# A helical minibinder against a DUF4251 protein

The site on this DUF4251 domain-containing protein from Bacteroidota posed a problem of mixed chemistry. Aromatic rings and leucines lay among amides, hydroxyls and charges of both signs, spread mainly over helices and loops. A binder had to cover nonpolar surface without leaving the neighboring polar groups cut off from water and unpaired. The structures and binding effects described here are plausible, but all were computed and none measured.

Target sequence: MKKYLFIVALFCLGASANAQSITFYDLTNLTNLSEGQARTYLVLGRVFKHQYIEEKNGMQIEHFRTISPSVAEQTVTIGESKTLGNGAVLRSVTYTTRSPKHMLNLIAQTRGSHLILKFQGADADNNIYVFDNDFYHVKMYISTTENKGSVVIEQKEYVPY

Starting binder sequence: DEERRRRFLRRIRLFLVRILKFLPRFMEYVERYYQEREEEIRRRGDGEESREELRRLRRRMRRFRRRYRRVMIRILIRVQVVLDLEEEEERRRQ

Here is the predicted structure of the unmutated complex.
């Protein structure tokens, strides 16, 4: 029975810090969930609220935003997807933040993950990082002119429900 | 005691959230393991034996990712129940 205590302790010890900002692992989890499940995931920490739904190319895109005005504004967008020729649906999630600190944390988390940095550069408007592996393609943008940044994470491999 | 019940519900929710936030660390470990095995198989060549080994490895990984998502969904269902109970408790205080 010590195995179960060890497993529980490992879960508790490995838990991420407060959910005040989105982590890279939150983003990977969100791409693996259906829209309803992703909604629950986002509101479970009482940091984000559902804001509105828009229709785009036949998809229902859901927008979430931070609740408290006292923290830097963050948004999460779910529902964007690609349908493959075999009918499989690959999901993407977009995150935005008004905090450069949030972006630096996300970059550090992704550098420490199993994804490979494929590109680091800039255009006129953003510093750009691209990370990739067999499962995810991640693009990160840090504005050069404003205090904002974004992350787009896309699934590369379909996982059935 | 209503206050004690509220703290209890919050603690349960936070515990479940910690489990959810930990799961991707475990998943990352497993994904890294499979990527290393895949690289090893490719270094041995690209013959039919190697391609069959890669196909078996990918099937195992796909099954594991499916199980991972099922566990995550089961935990999310429990979180939703706790969230509903917290909301109900908040309404009673008003």

The 94-residue binder met the target with two helices. Each design was made from the best one so far, called the working design, and compared with it. All substitutions were in the binder.

## Polar contacts along the target from Asn32 to Arg46

Changing arginine 69 to lysine left predicted affinity about the same, and the starting sequence remained the working design. On the binder's second helix, Arg69 had rested against the target's Asn32. Lysine instead reached the target's Val159 and hydrogen-bonded to its backbone, while the first helix lost some contact with the target's His114. The gains and losses may have balanced.

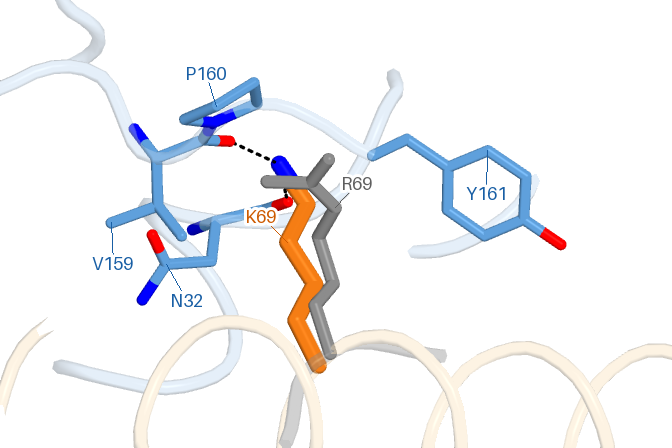
Arginine 69 to lysine, with the old side chain in gray, the new one in orange, and target residues Asn32, Val159, Pro160 and Tyr161 in blue. The close-ups each come from a single predicted structure, whose polar contacts are dashed; a bond that most other predictions lack is treated as absent in the text.

With arginine 13 to aspartate, on the first helix, predicted binding was far weaker. Arginine had donated a hydrogen bond to the backbone of the target's Leu44, despite lying near the like charge of the target's Arg46. Aspartate is shorter and cannot donate that bond, which may have outweighed its complementary charge. The design could not be placed reliably on the target, so its new contacts were unknown.

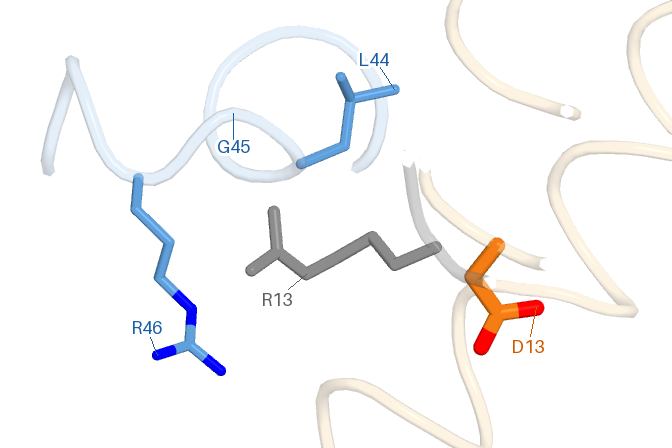
Arginine 13 to aspartate, overlaid on the earlier pose beside target residues Leu44, Gly45 and Arg46.

Predicted affinity decreased with arginine 69 to alanine. The contact with the target's Asn32 disappeared, and alanine found no consistent partner. Since lysine had been tolerated, the position seemed to need length, positive charge or both.

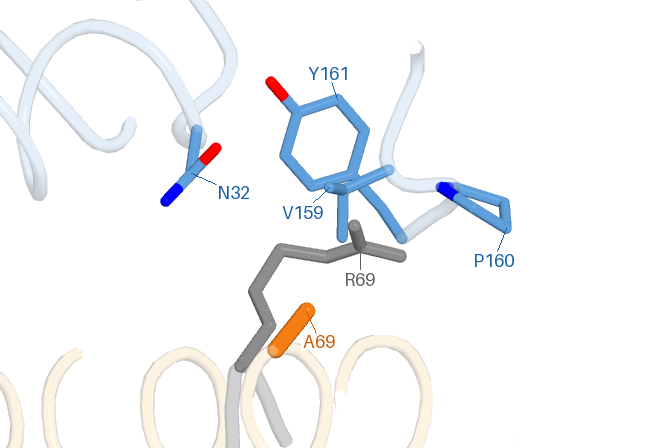
Arginine 69 to alanine, with target residues Asn32, Val159, Pro160 and Tyr161.

A design changing glutamine 80 to tyrosine was about as likely to bind, by the model, and was not kept. This second-helix glutamine had hydrogen-bonded to the target's Thr40, whereas tyrosine made no lasting contact. Either that bond contributed little, or a new one from the binder's Gln35 to the backbone of the target's His114 compensated.

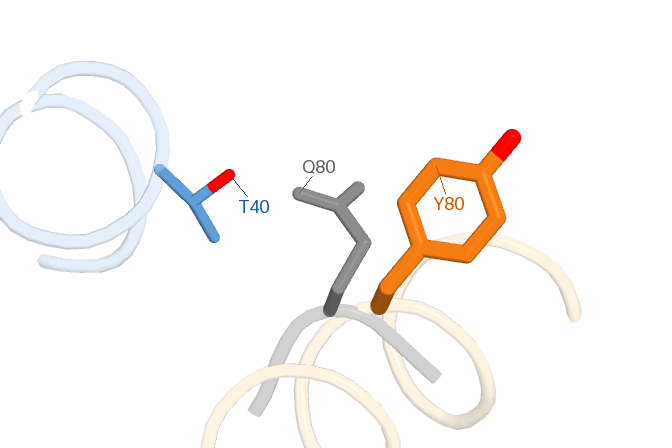
Glutamine 80 to tyrosine, beside the target's Thr40.

## The aromatic patches and the Leu44 end

The substitution of glutamate 28 to leucine was expected to enhance affinity, and it entered the working design. On the first helix, glutamate had hydrogen-bonded to the target's Tyr25 and the backbone of its His114. Leucine gave up those bonds and nestled among the target's Phe24, Tyr25, Thr28 and Tyr136. This largely aromatic patch probably suited a hydrocarbon better than a carboxylate, which is costly to strip of water.

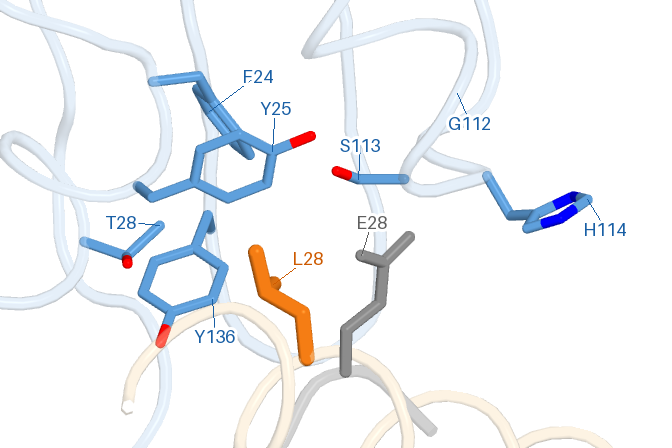
Glutamate 28 to leucine, among target residues including Phe24, Tyr25, Thr28, His114 and Tyr136.

Changing valine 17 to leucine weakened predicted binding. Both side chains reached from the first helix to the target's Leu44. Elsewhere, the binder gained contact with the target's Tyr41 and Leu33 and lost some with its Val159 and Pro160. These exchanges did not clearly explain the result.

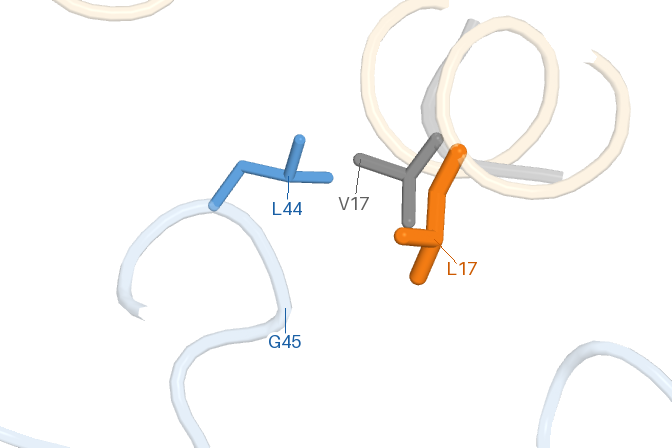
Valine 17 to leucine, next to the target's Leu44 and Gly45.

A design combining glutamate 31 to tryptophan with isoleucine 73 to tyrosine was much less likely to bind, by the model. On the first helix, Glu31 had touched the target's Phe135 and hydrogen-bonded to its Tyr136. Tryptophan lay against the target's Asn133 and Phe135 without that bond, and the binder's Leu28 lost part of its packing. Position 73, on the second helix, met the target's Gln37 before and after. Added bulk may have disturbed the fit, but neither substitution could be blamed alone.

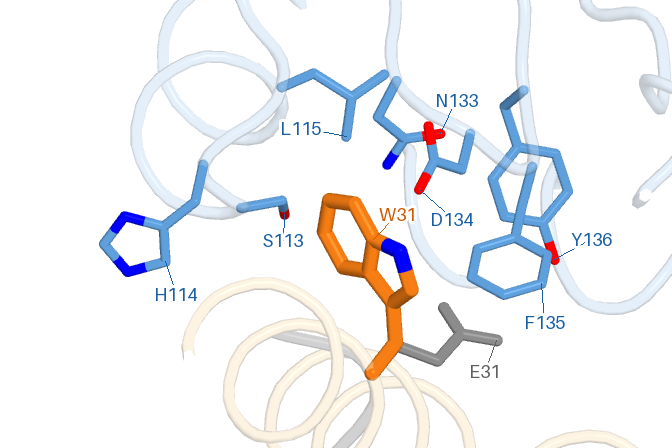
Glutamate 31 to tryptophan, with target residues including His114, Asn133, Phe135 and Tyr136.

For arginine 65 to valine, predicted affinity decreased sharply. This second-helix arginine had hydrogen-bonded to the target's Asn32 and the backbone of its Glu157, while lying against its Phe135 and Val159. Valine retained only the Phe135 contact. The binder also shifted, losing the bond from its Arg13 to the target's Leu44. A short, nonpolar side chain apparently could not replace arginine's reach and hydrogen bonding.

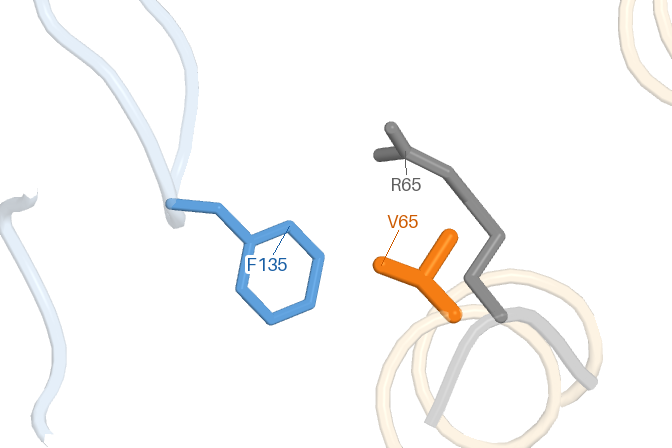
Arginine 65 to valine near the target's Phe135, with the earlier binder overlaid on the new pose.

The substitution of isoleucine 19 to glutamate was expected to reduce affinity. This first-helix position had no persistent target contact in either the working design or the new one, so direct contacts offered no explanation.

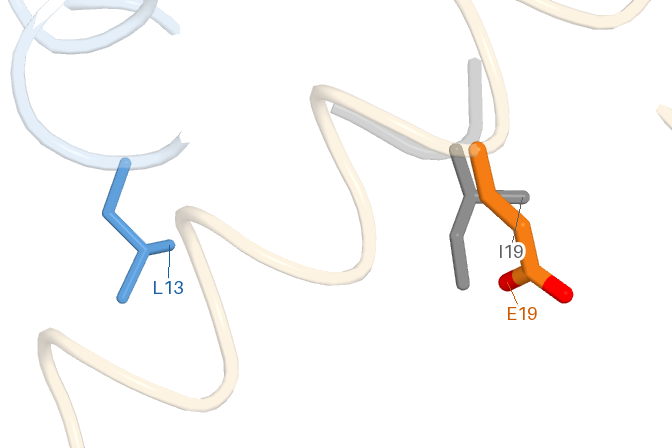
Isoleucine 19 to glutamate, with the target's Leu13.

Predicted binding was essentially unchanged by leucine 83 to valine, which was not carried forward. Near the end of the second helix, leucine had only grazed the target's Arg46, and valine brushed its Leu44 and Arg46. Such a peripheral position probably had little to gain or lose.

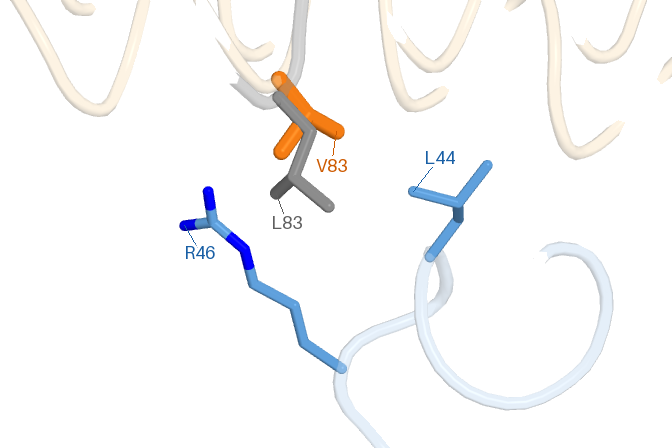
Leucine 83 to valine, near the target's Leu44 and Arg46.

## The target's His114 and Phe135 loops

Together, valine 17 to leucine and glutamine 35 to leucine increased predicted affinity, and both joined the working design. Position 17 still touched the target's Leu44. Farther along the first helix, Gln35 had met the target's Asn133 and Asp134, and leucine extended that contact to the rings of its His114 and Phe135. Because Leu17 alone had been unfavorable, the gain probably came from Leu35 spanning the two loops, either by itself or in cooperation with Leu17.

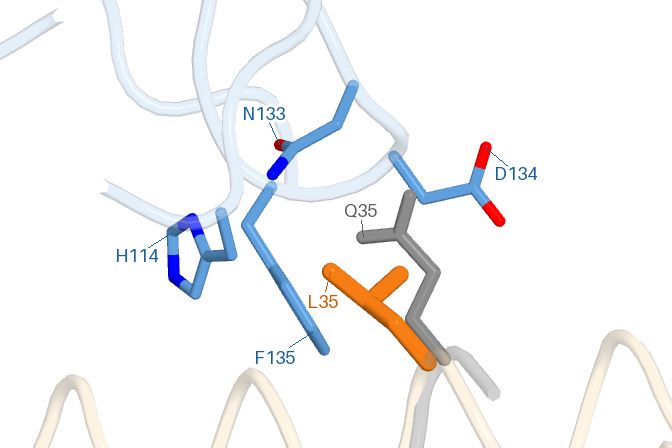
Glutamine 35 to leucine, with target residues His114, Asn133, Asp134 and Phe135.

Changing glutamate 31 to lysine made predicted binding much weaker. Glutamate had hydrogen-bonded to the target's His114 and Tyr136, and lysine kept the bond to Tyr136 only. The binder's Arg32 also lost its bonds to the target backbone at Gly112 and Ser113, and its Leu35 came away from His114. A positive charge beside Arg32 may have unsettled this region.

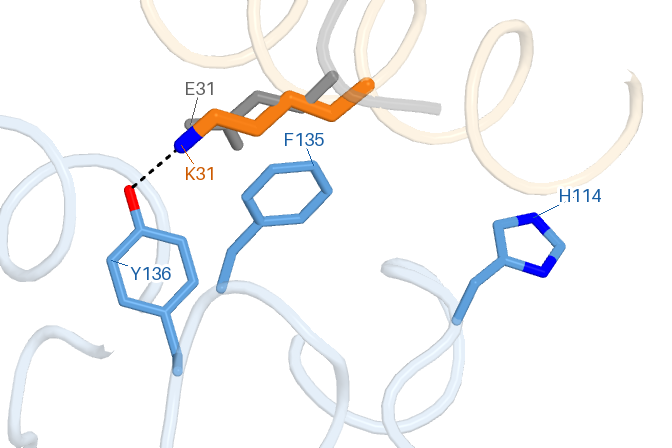
Glutamate 31 to lysine, with target residues His114, Phe135 and Tyr136.

## The target's Thr40 helix and the rim around His114

With valine 79 to glycine, the binder was more likely to bind, by the model, and this became the working design. On the second helix, valine had pressed against the target's Leu44, whereas glycine only skimmed its Thr40 and Leu44. The binder's Arg13 now lay against Leu44, and its Met72 against the target's Asn29. Removing bulk may have let these residues settle, although other contacts were lost and glycine usually costs helix stability.

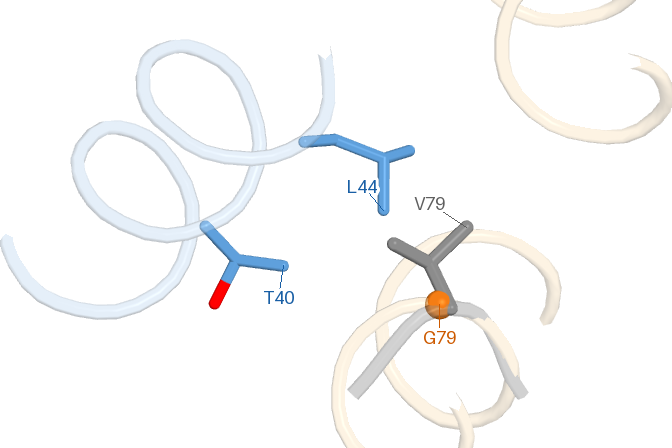
Valine 79 to glycine, beside the target's Thr40 and Leu44.

Predicted affinity decreased on changing leucine 76 to arginine. This second-helix leucine had sat among the target's Leu33, Gln37, Thr40 and Tyr41. Arginine gained a hydrogen bond to Thr40 but left Leu33 and Tyr41, and the backbone of the binder's Leu20 lost its bond to the target's Asn29. The new polar contact apparently did not repay those losses.

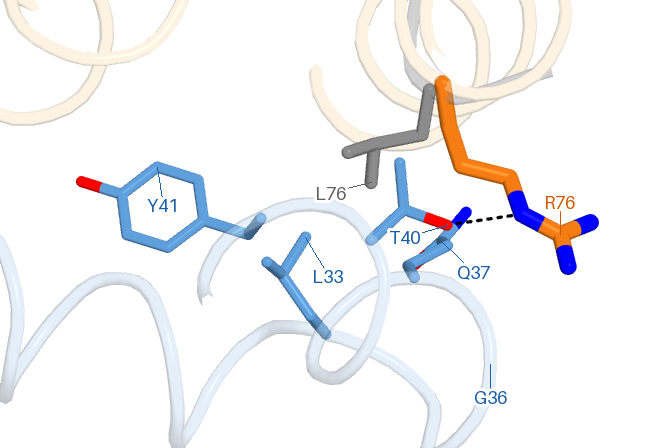
Leucine 76 to arginine, among target residues including Leu33, Gln37, Thr40 and Tyr41.

The substitution of glutamate 31 to glutamine had little effect on predicted affinity and was not adopted. Like lysine, glutamine kept the hydrogen bond to the target's Tyr136 and lost the one to its His114. Neither the His114 bond nor a negative charge therefore seemed essential, which pointed to lysine's positive charge or length as its drawback.

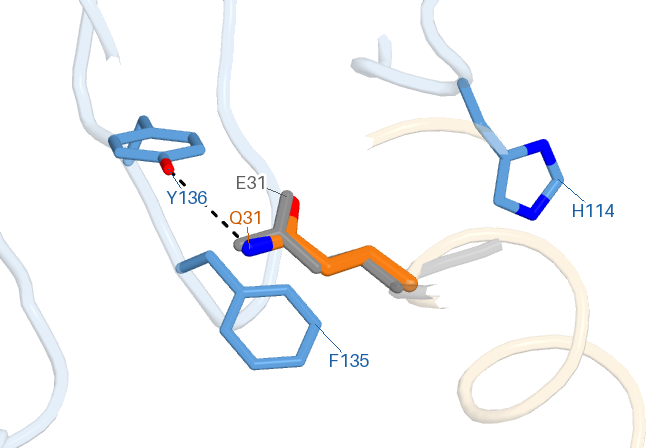
Glutamate 31 to glutamine, with target residues His114, Phe135 and Tyr136.

Changing leucine 76 to tyrosine was expected to reduce affinity. The ring touched the target's Gln37 and Thr40 but, like arginine, missed its Leu33 and Tyr41. The bond between the binder's Leu20 and the target's Asn29 was again lost. Both results suggested a recess suited to a compact aliphatic side chain.

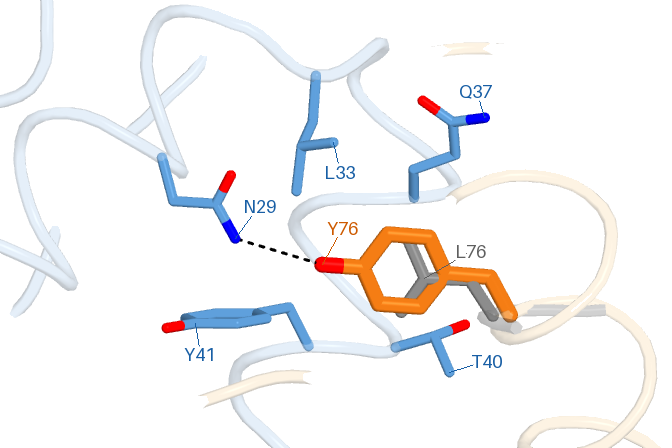
Leucine 76 to tyrosine, with target residues Asn29, Leu33, Gln37, Thr40 and Tyr41.

With arginine 32 to lysine, predicted binding held steady, and the working design stayed as it was. Lysine still lay against the target's His114 but lacked arginine's hydrogen bonds to the backbone of its Gly112 and Ser113. Those bonds seemed dispensable, so their loss alone was unlikely to explain the earlier result for Lys31 in the binder.

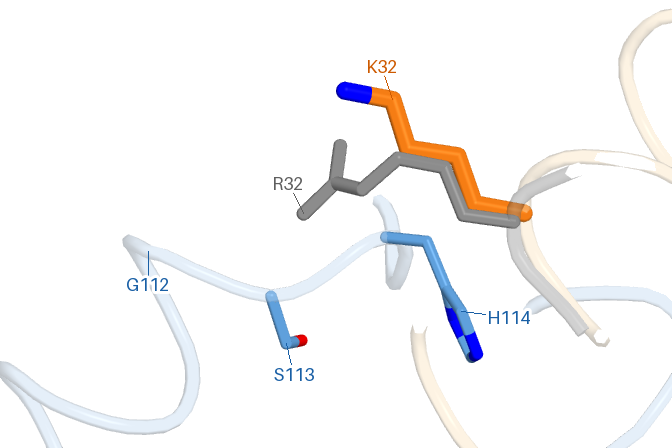
Arginine 32 to lysine, beside target residues Gly112, Ser113 and His114.

A design pairing glutamate 31 to glutamine with glutamate 87 to aspartate was about as likely to bind, by the model, and neither substitution was kept. The binder's Gln31 again retained the bond to the target's Tyr136. Late in the second helix, Glu87 had lacked a regular partner, whereas aspartate formed a salt bridge with the target's Arg46. Since Gln31 alone had been neutral, that bridge appeared to add little, perhaps because water competes well at the edge of an interface.

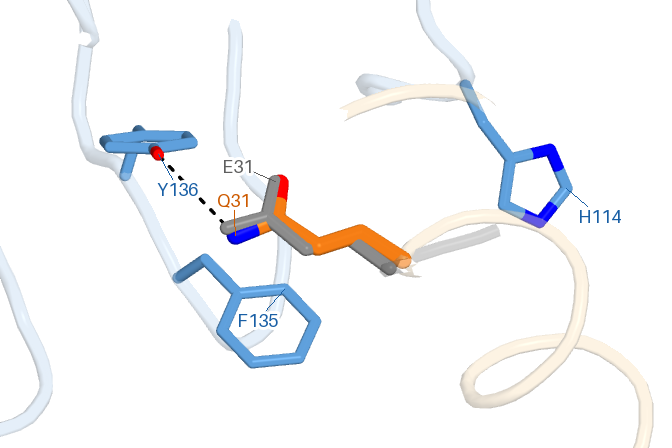
Glutamate 31 to glutamine in the paired design, with target residues His114, Phe135 and Tyr136.

## The interface as a whole

The best design overall carried valine 17 to leucine, glutamate 28 to leucine, glutamine 35 to leucine and valine 79 to glycine. Its predicted binding was far stronger than that of the starting design, and its interface was modelled with confidence.

Final binder sequence: DEERRRRFLRRIRLFLLRILKFLPRFMLYVERYYLEREEEIRRRGDGEESREELRRLRRRMRRFRRRYRRVMIRILIRGQVVLDLEEEEERRRQ

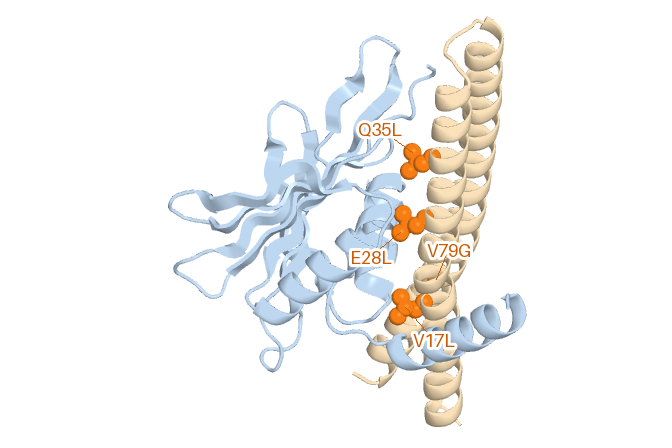
The final complex, with the target in pale blue, the binder in pale orange and the side chains that differ from the start as orange spheres.

The predictions favored leucine at binder position 28 against the target's Phe24 and Tyr25, at 35 across its His114 and Phe135 loops, and at 76 beside its Leu33 and Tyr41. They preferred glycine to valine at binder position 79, and supported leucine at 17 only in company with Leu35.

Among the binder's polar residues, they favored Arg13 reaching the backbone of the target's Leu44, Arg65 spanning its Asn32 and Phe135, and glutamate or glutamine at 31 bonding to its Tyr136. Binder position 69 accepted arginine or lysine, and the changes tried at 32, 80, 83 and 87 made little difference. The predictions argued against aspartate at 13, glutamate at 19, lysine at 31, short side chains at 65 or 69, larger polar ones at 76, and the pairing of tryptophan at 31 with tyrosine at 73.